A tryptophan sits in one helix of the bacterial ribonuclease VapC, our target, with glutamates nearby and leucines contributed by neighbouring segments. Facing it is a 69-residue minibinder. Every structure and binding verdict here comes from computation, not measurement.

Target: MIAYLDTSVLLRLVLREPGALEDLRSSEALVSSELLAVESLRTIDRLRLHGALSPEEAASRRATVTEWLEAVDLVLLQSPILARASEPLPTPLGTLDALHLATALVWRDRIRQTIVMATHDGGLALAARSFGPTEPIRIRFESGSRSSISRPQGASSTGTANSAATSSRLRRLR

Starting binder: MRRDYRRLRRLARRYLKRRRRRRGGDDADLESLMGEIRRTARDFIRNEADEVDDDEVFLAELLLRKAFR

A model of the two together, with the target as the first chain:
Amino acid sequence: MIAYLDTSVLLRLVLREPGALEDLRSSEALVSSELLAVESLRTIDRLRLHGALSPEEAASRRATVTEWLEAVDLVLLQSPILARASEPLPTPLGTLDALHLATALVWRDRIRQTIVMATHDGGLALAARSFGPTEPIRIRFESGSRSSISRPQGASSTGTANSAATSSRLRRLR
Amino acid sequence: MRRDYRRLRRLARRYLKRRRRRRGGDDADLESLMGEIRRTARDFIRNEADEVDDDEVFLAELLLRKAFR
């Protein structure tokens, strides 16, 4: 099994107690966009600036993020992915989540293998399920979303701006 | 108590970094690093695997799988 993960999953690993991945630990590889690094590190910095993490905690969490980023296969944002992310969708989706979705779709087609998408974002999960009855991307979640660790509304990616709605969608998808 | 786990992760990262920058052909340093990785993995499994969180074990496994690809 190859699992694509978004920033919501990585942040739960880094900001929560260990044990967050569940059955994703059977995966052969973890894949994501190169955006994962920017999003996760920017979120940790915002948490430090808002006082939610001390400088020492933020440094420790950044080191953990960097180690996971070395283990994850990061897909470059090349023109086919950017073009795919620009296509209309039947449901609302922010730009960063659209880039995650497009990366997963293009990579699946490139490697010709089934991908599982791991996300706690309900909007991304819904959009991912909408891609056809023949090759749907299956979704994986942890219940009990830590929406309080999401980026502040208006300062984060559009895909995670509504943490209350995100938590409700994630619980529904478990 | 987690000395072998930390060493295993460091060795895998060094291997991946060295492999990315390899100039071609066989590399004796890469072979030596892989030997150290194998020995350290055996020691980790024997001595520490039950003490490290399952997600952290998975992180080490992913790094090793990348090193072996």

Each trial mutates the reference, the best binder so far.

Q: Binder Asp54 rests against target Arg25, and binder Leu59 against target Glu67 and Trp68, that tryptophan. Does p.Asp54Thr+p.Leu59Phe push predicted affinity up or down?

A: Down. Thr54 hydrogen-bonds to Arg25 and Phe59 adds target Ala71, but binder Phe58 loses Trp68. Crowding beside the tryptophan is plausible, though either mutation could be responsible.

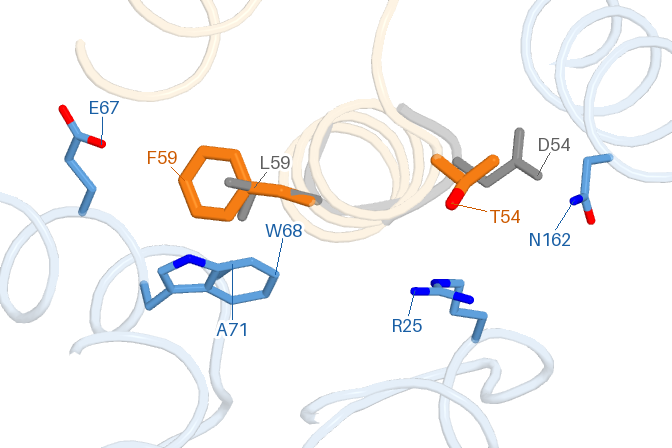
Mutations p.Asp54Thr+p.Leu59Phe overlaid near target Arg25, Glu67 and Trp68, with old side chains gray, new ones orange and target residues blue. In every panel, a dashed line is a polar contact in that particular model; some don't hold up in repeat predictions, and the text doesn't count them.

Q: Binder Leu63 lies against target Glu70 and Ala71. What is the predicted effect of p.Leu63Phe on binding?

A: Negative, and strongly so. No reliable complex emerges, leaving no contacts to explain why the ring fares badly in this sequence.

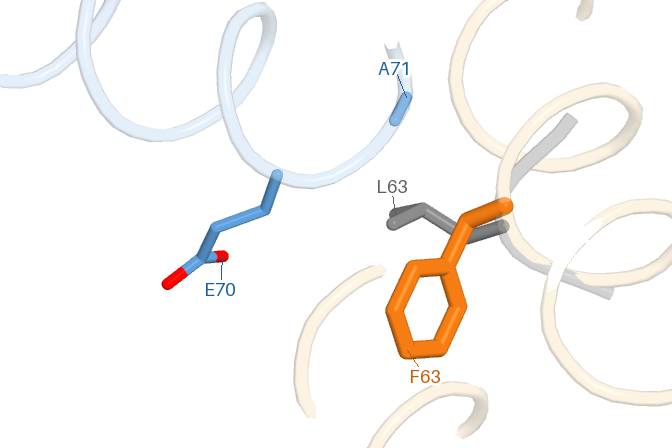
Mutation p.Leu63Phe with target Glu70 and Ala71.

Q: Return to binder Asp54, beside target Arg25. Is p.Asp54Trp expected to keep, gain or lose binding?

A: Likely to lose a great deal, and its placement is uncertain. A bulky, neutral ring presumably suits the arginine less than a small acid does.

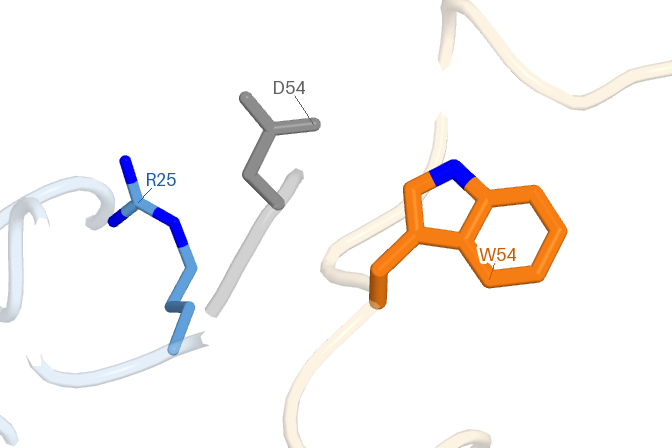
Mutation p.Asp54Trp overlaid near target Arg25.

Q: Binder Asp53, in a loop, has no consistent partner on the target. Is predicted binding impaired by p.Asp53Val?

A: Yes, severely, with no dependable binding mode. Contacts cannot explain this; aspartate may help start the following helix.

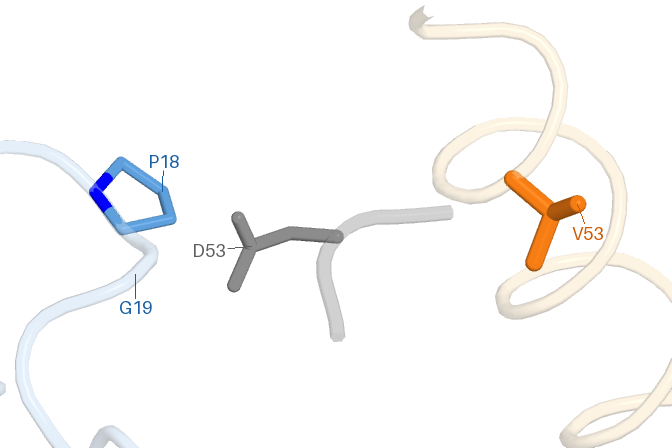
Mutation p.Asp53Val overlaid near target Pro18 and Gly19.

Q: Binder Arg9, in the first helix, leans on target Glu67 and forms a salt bridge with it. If only predicted improvements count, does p.Arg9Ile qualify?

A: It qualifies; modelled binding rises sharply, making this the reference. Ile9 still touches Glu67, as binder Arg13 now does, while binder Arg20 replaces Arg13 in pairing with target Glu70. Perhaps a compact hydrophobic residue settles this arginine-rich helix better.

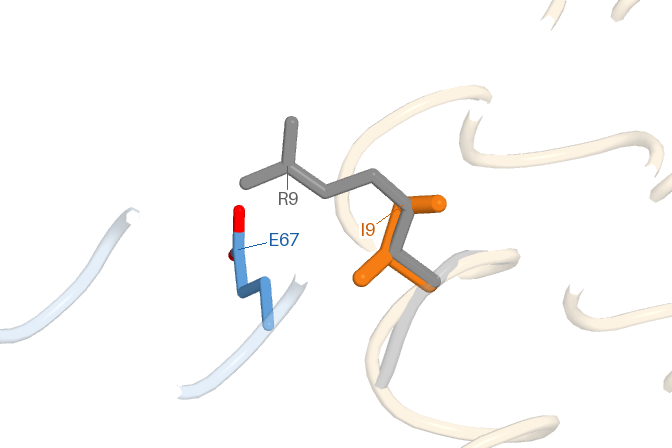
Mutation p.Arg9Ile overlaid near target Glu67.

Q: Binder Phe58 nestles among target Leu21, Leu24, Arg25, Leu30 and Trp68; binder Leu63 meets target Glu70 and Ala71. Which is predicted to bind more tightly, p.Phe58Met+p.Leu63Lys or the reference?

A: The reference, by far; the variant cannot be placed reliably. Removing the ring from a greasy pocket or putting a charge at 63 could each be costly.

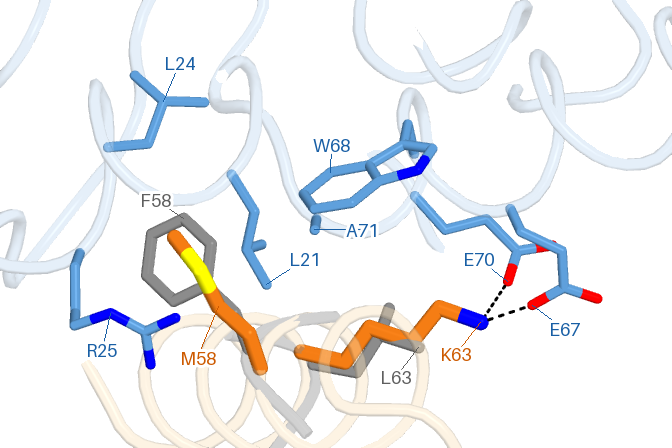
Mutations p.Phe58Met+p.Leu63Lys with target Leu21, Leu24, Trp68 and Glu70.

Q: Binder Asp54 now bridges to target Arg25 and touches target Asn162, while binder Phe58 occupies its pocket. Which way does p.Asp54Ser+p.Phe58Tyr move predicted affinity?

A: Down. Tyr58 keeps most pocket contacts and hydrogen-bonds to the backbone of target Leu24 and Ser27, but Ser54 only grazes Arg25. The lost salt bridge may outweigh those bonds, or the hydroxyl may itself be unwelcome.

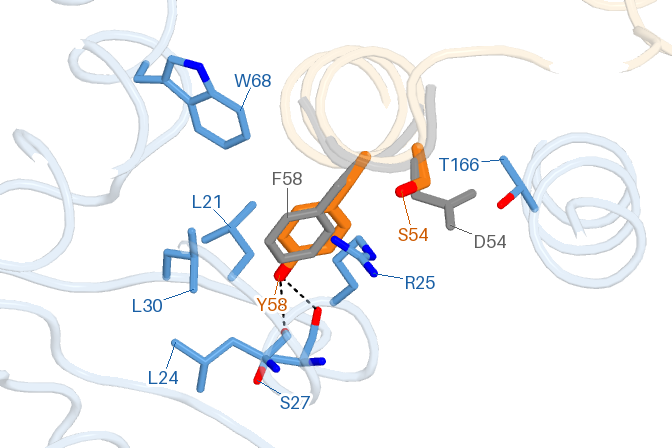
Mutations p.Asp54Ser+p.Phe58Tyr with target Leu24, Arg25, Ser27 and Trp68.

Q: Binder Asp50 brushes target Ser157 and Ser163, and binder Asp54 pairs with target Arg25. What is the expected effect of p.Asp50Gly+p.Asp54Glu on binding?

A: Strongly negative. The binder shifts, Gly50 has no steady partner, and Glu54 touches Arg25 without a salt bridge. Charge alone may not suffice at 54, though glycine could also loosen the second helix.

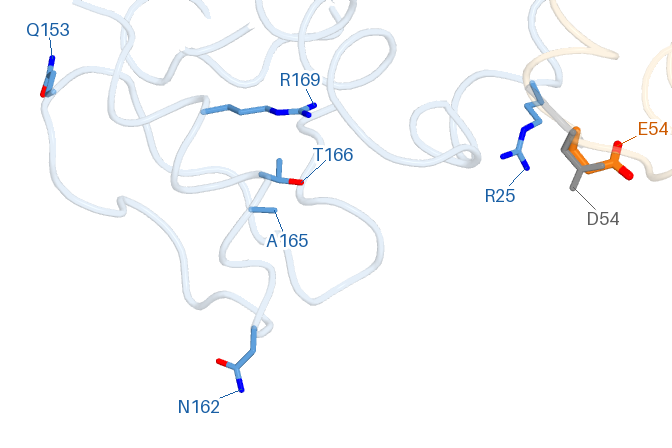
Mutation p.Asp54Glu with target Arg25 and Asn162.

Q: Binder Arg13 lies along target Thr66, Glu67 and Glu70; binder Arg42 sits near a like charge, target Arg174. Should we expect p.Arg13His+p.Arg42Tyr to keep, gain or lose binding?

A: Likely to lose it. His13 retains only Glu70, with a hydrogen bond, and Tyr42 finds no lasting contact. Lost reach and charge at 13 may cost more than relieving repulsion gains.

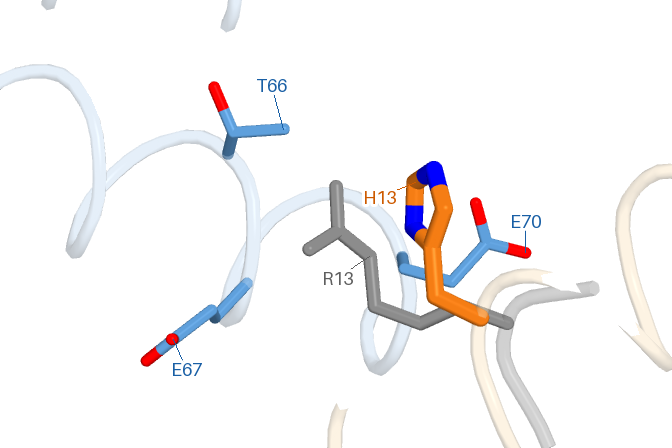
Mutation p.Arg13His with target Thr66, Glu67 and Glu70.

Q: Binder Phe44 presses on target Thr166 and Leu170, and binder Leu59 on target Glu67 and Trp68. Does p.Phe44Met+p.Leu59Phe impair predicted binding?

A: Yes, heavily, and no trustworthy arrangement appears. Phe59 has now featured in both trials at that position, each a loss, which suggests a poor fit, but it is never tested alone.

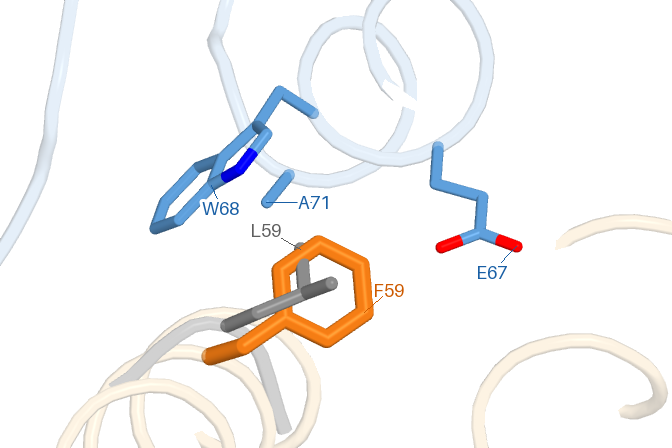
Mutation p.Leu59Phe with target Glu67, Trp68 and Ala71.

Q: Binder Arg38 skims target Arg174, and binder Ala49 skims target Ser163, Thr166 and Ser167. Does p.Arg38Glu+p.Ala49Tyr qualify as a predicted improvement?

A: It doesn't; modelled binding falls. Yet Glu38 forms a salt bridge to Arg174, and Tyr49 makes a backbone hydrogen bond to Ser163. These new contacts leave the decline unexplained.

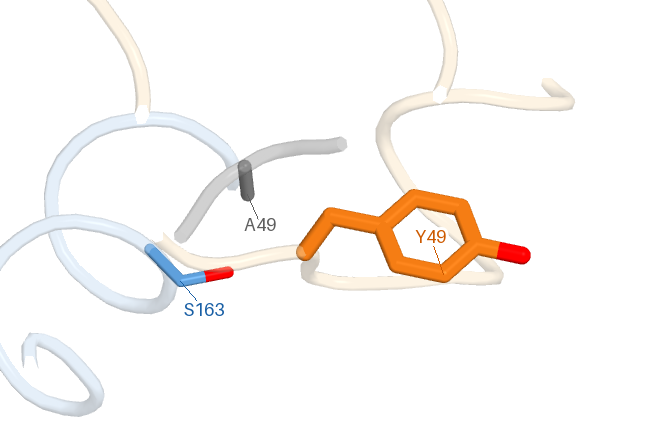
Mutation p.Ala49Tyr overlaid near target Ser163.

Q: Binder Phe58 fills the pocket by target Trp68. Binder Lys66 hydrogen-bonds to the backbone of target Glu70 and Val72, touches Ala71 and pairs with Asp73. Which should bind more tightly, p.Phe58Gly+p.Lys66Leu or the reference?

A: The reference, by a wide predicted margin; the variant has no convincing placement. Glycine would empty the pocket and leucine cannot make lysine's polar bonds, so either might be enough.

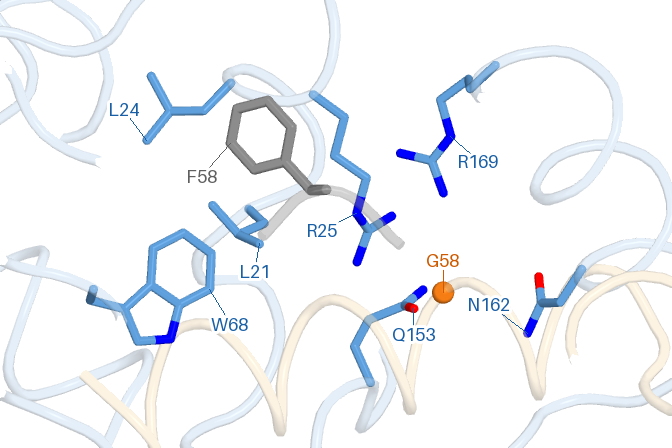
Mutation p.Phe58Gly overlaid near target Leu21, Leu24, Arg25 and Trp68.

Q: Binder Ile9 rests on target Glu67. Does p.Ile9Val send predicted affinity up or down?

A: Neither direction, it seems, so Ile9 stays. Val9 hardly reaches Glu67, while binder Arg13 bridges to both Glu67 and target Glu70. The earlier gain may owe more to removing arginine than to isoleucine's own contact.

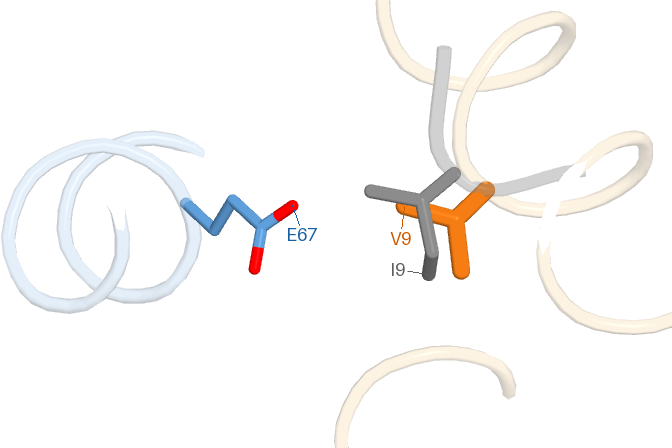
Mutation p.Ile9Val with target Glu67.

Q: Binder Phe68, near the chain's end, lightly touches target Leu173. How is p.Phe68Ser expected to affect binding?

A: Negatively. Ser68 has no stable contact and the binder shifts: its Phe44 and Ile45 leave target Leu170, and its Val57 leaves target Thr166. The ring may steady the binder against that target helix.

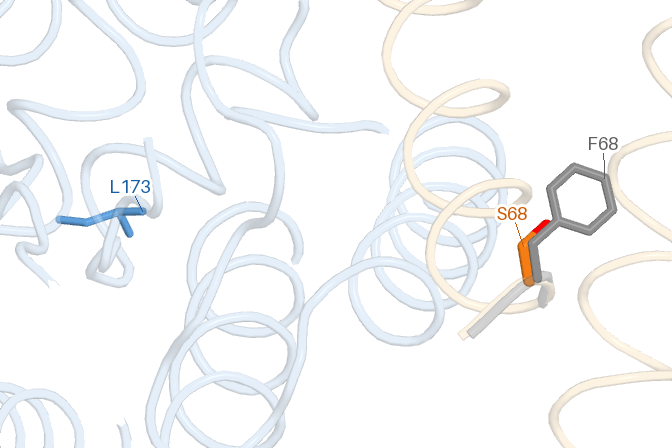
Mutation p.Phe68Ser with target Leu173.

Q: Binder Leu16 just reaches target Glu70, and binder Asp53 now has a salt bridge to target Arg16. Is p.Leu16His+p.Asp53Gln predicted to keep, gain or lose binding?

A: Likely to lose much of it, with no credible complex. This echoes the valine trial and suggests aspartate matters at 53, although His16 may share the blame.

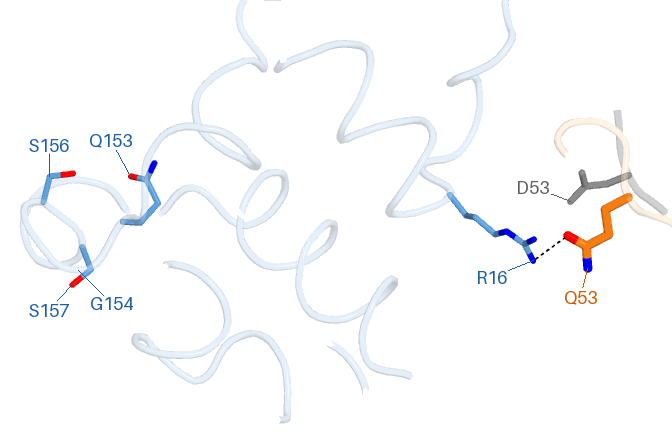
Mutation p.Asp53Gln with target Arg16 and Gln153.

Q: Binder Lys17 makes glancing contact with target Glu70, and binder Leu63 lies on target Glu70 and Ala71. Is predicted binding impaired by p.Lys17Arg+p.Leu63Phe?

A: Not at all; it is enhanced, and both mutations are kept. Arg17 takes over the Glu70 salt bridge from binder Arg20, binder Arg13 bridges to target Glu67 and Glu70, and Phe63 keeps leucine's partners. Since p.Leu63Phe alone fared badly in the starting binder, its effect probably depends on Ile9, Arg17 or both. Neither new mutation can claim the gain alone.

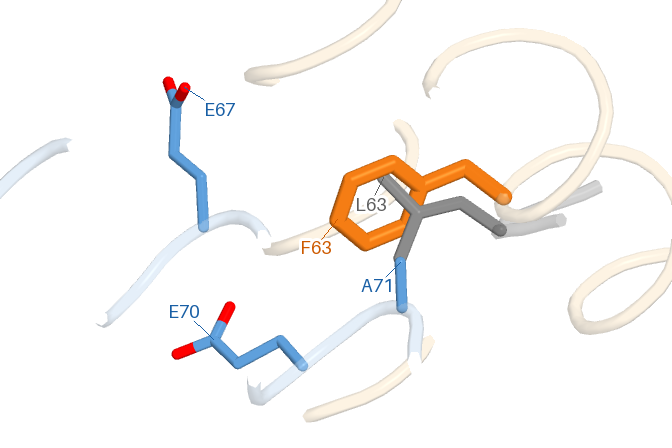
Mutation p.Leu63Phe with target Glu67, Glu70 and Ala71.

The best design is therefore p.Arg9Ile+p.Lys17Arg+p.Leu63Phe, with a confidently modelled interface and far better predicted binding than the start.

Final binder: MRRDYRRLIRLARRYLRRRRRRRGGDDADLESLMGEIRRTARDFIRNEADEVDDDEVFLAELFLRKAFR

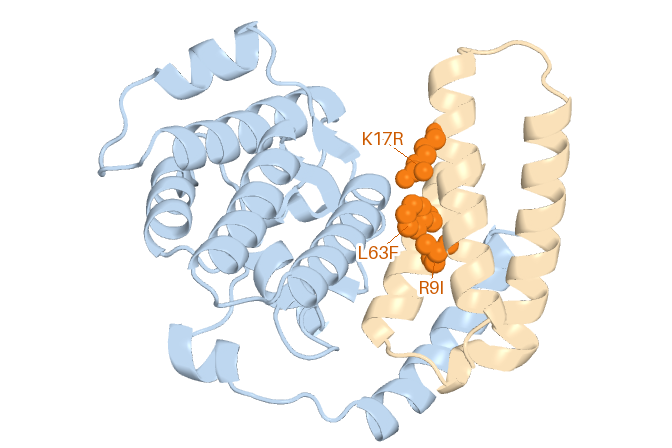
The whole final complex, with target pale blue, binder pale orange and side chains that differ from the start as orange spheres.

So what does this target want? The predictions favor a hydrophobic face on the binder's third helix: Phe58 among the target's leucines and Trp68, Leu59 beside that tryptophan, and Leu62 and Phe63 over target Ala71. Binder Phe44, Ile45 and Phe68 extend this greasy contact to target Leu170 and Leu173.

Around that core, they favor matched charges: binder Asp54 and Asp55 for target Arg25, binder Arg13 and Arg17 for the Glu67 and Glu70 patch, and binder Lys66 and Arg69 for target Asp73. Binder position 9 does better with isoleucine or valine than with arginine, the clearest gain from a single mutation.

They disfavor replacing binder Asp53, Asp54 or Phe68, and, on evidence from paired mutations only, altering Phe58 or enlarging Leu59. Avoid assuming that an added salt bridge helps, or that Phe63 will suit a binder with different neighbours.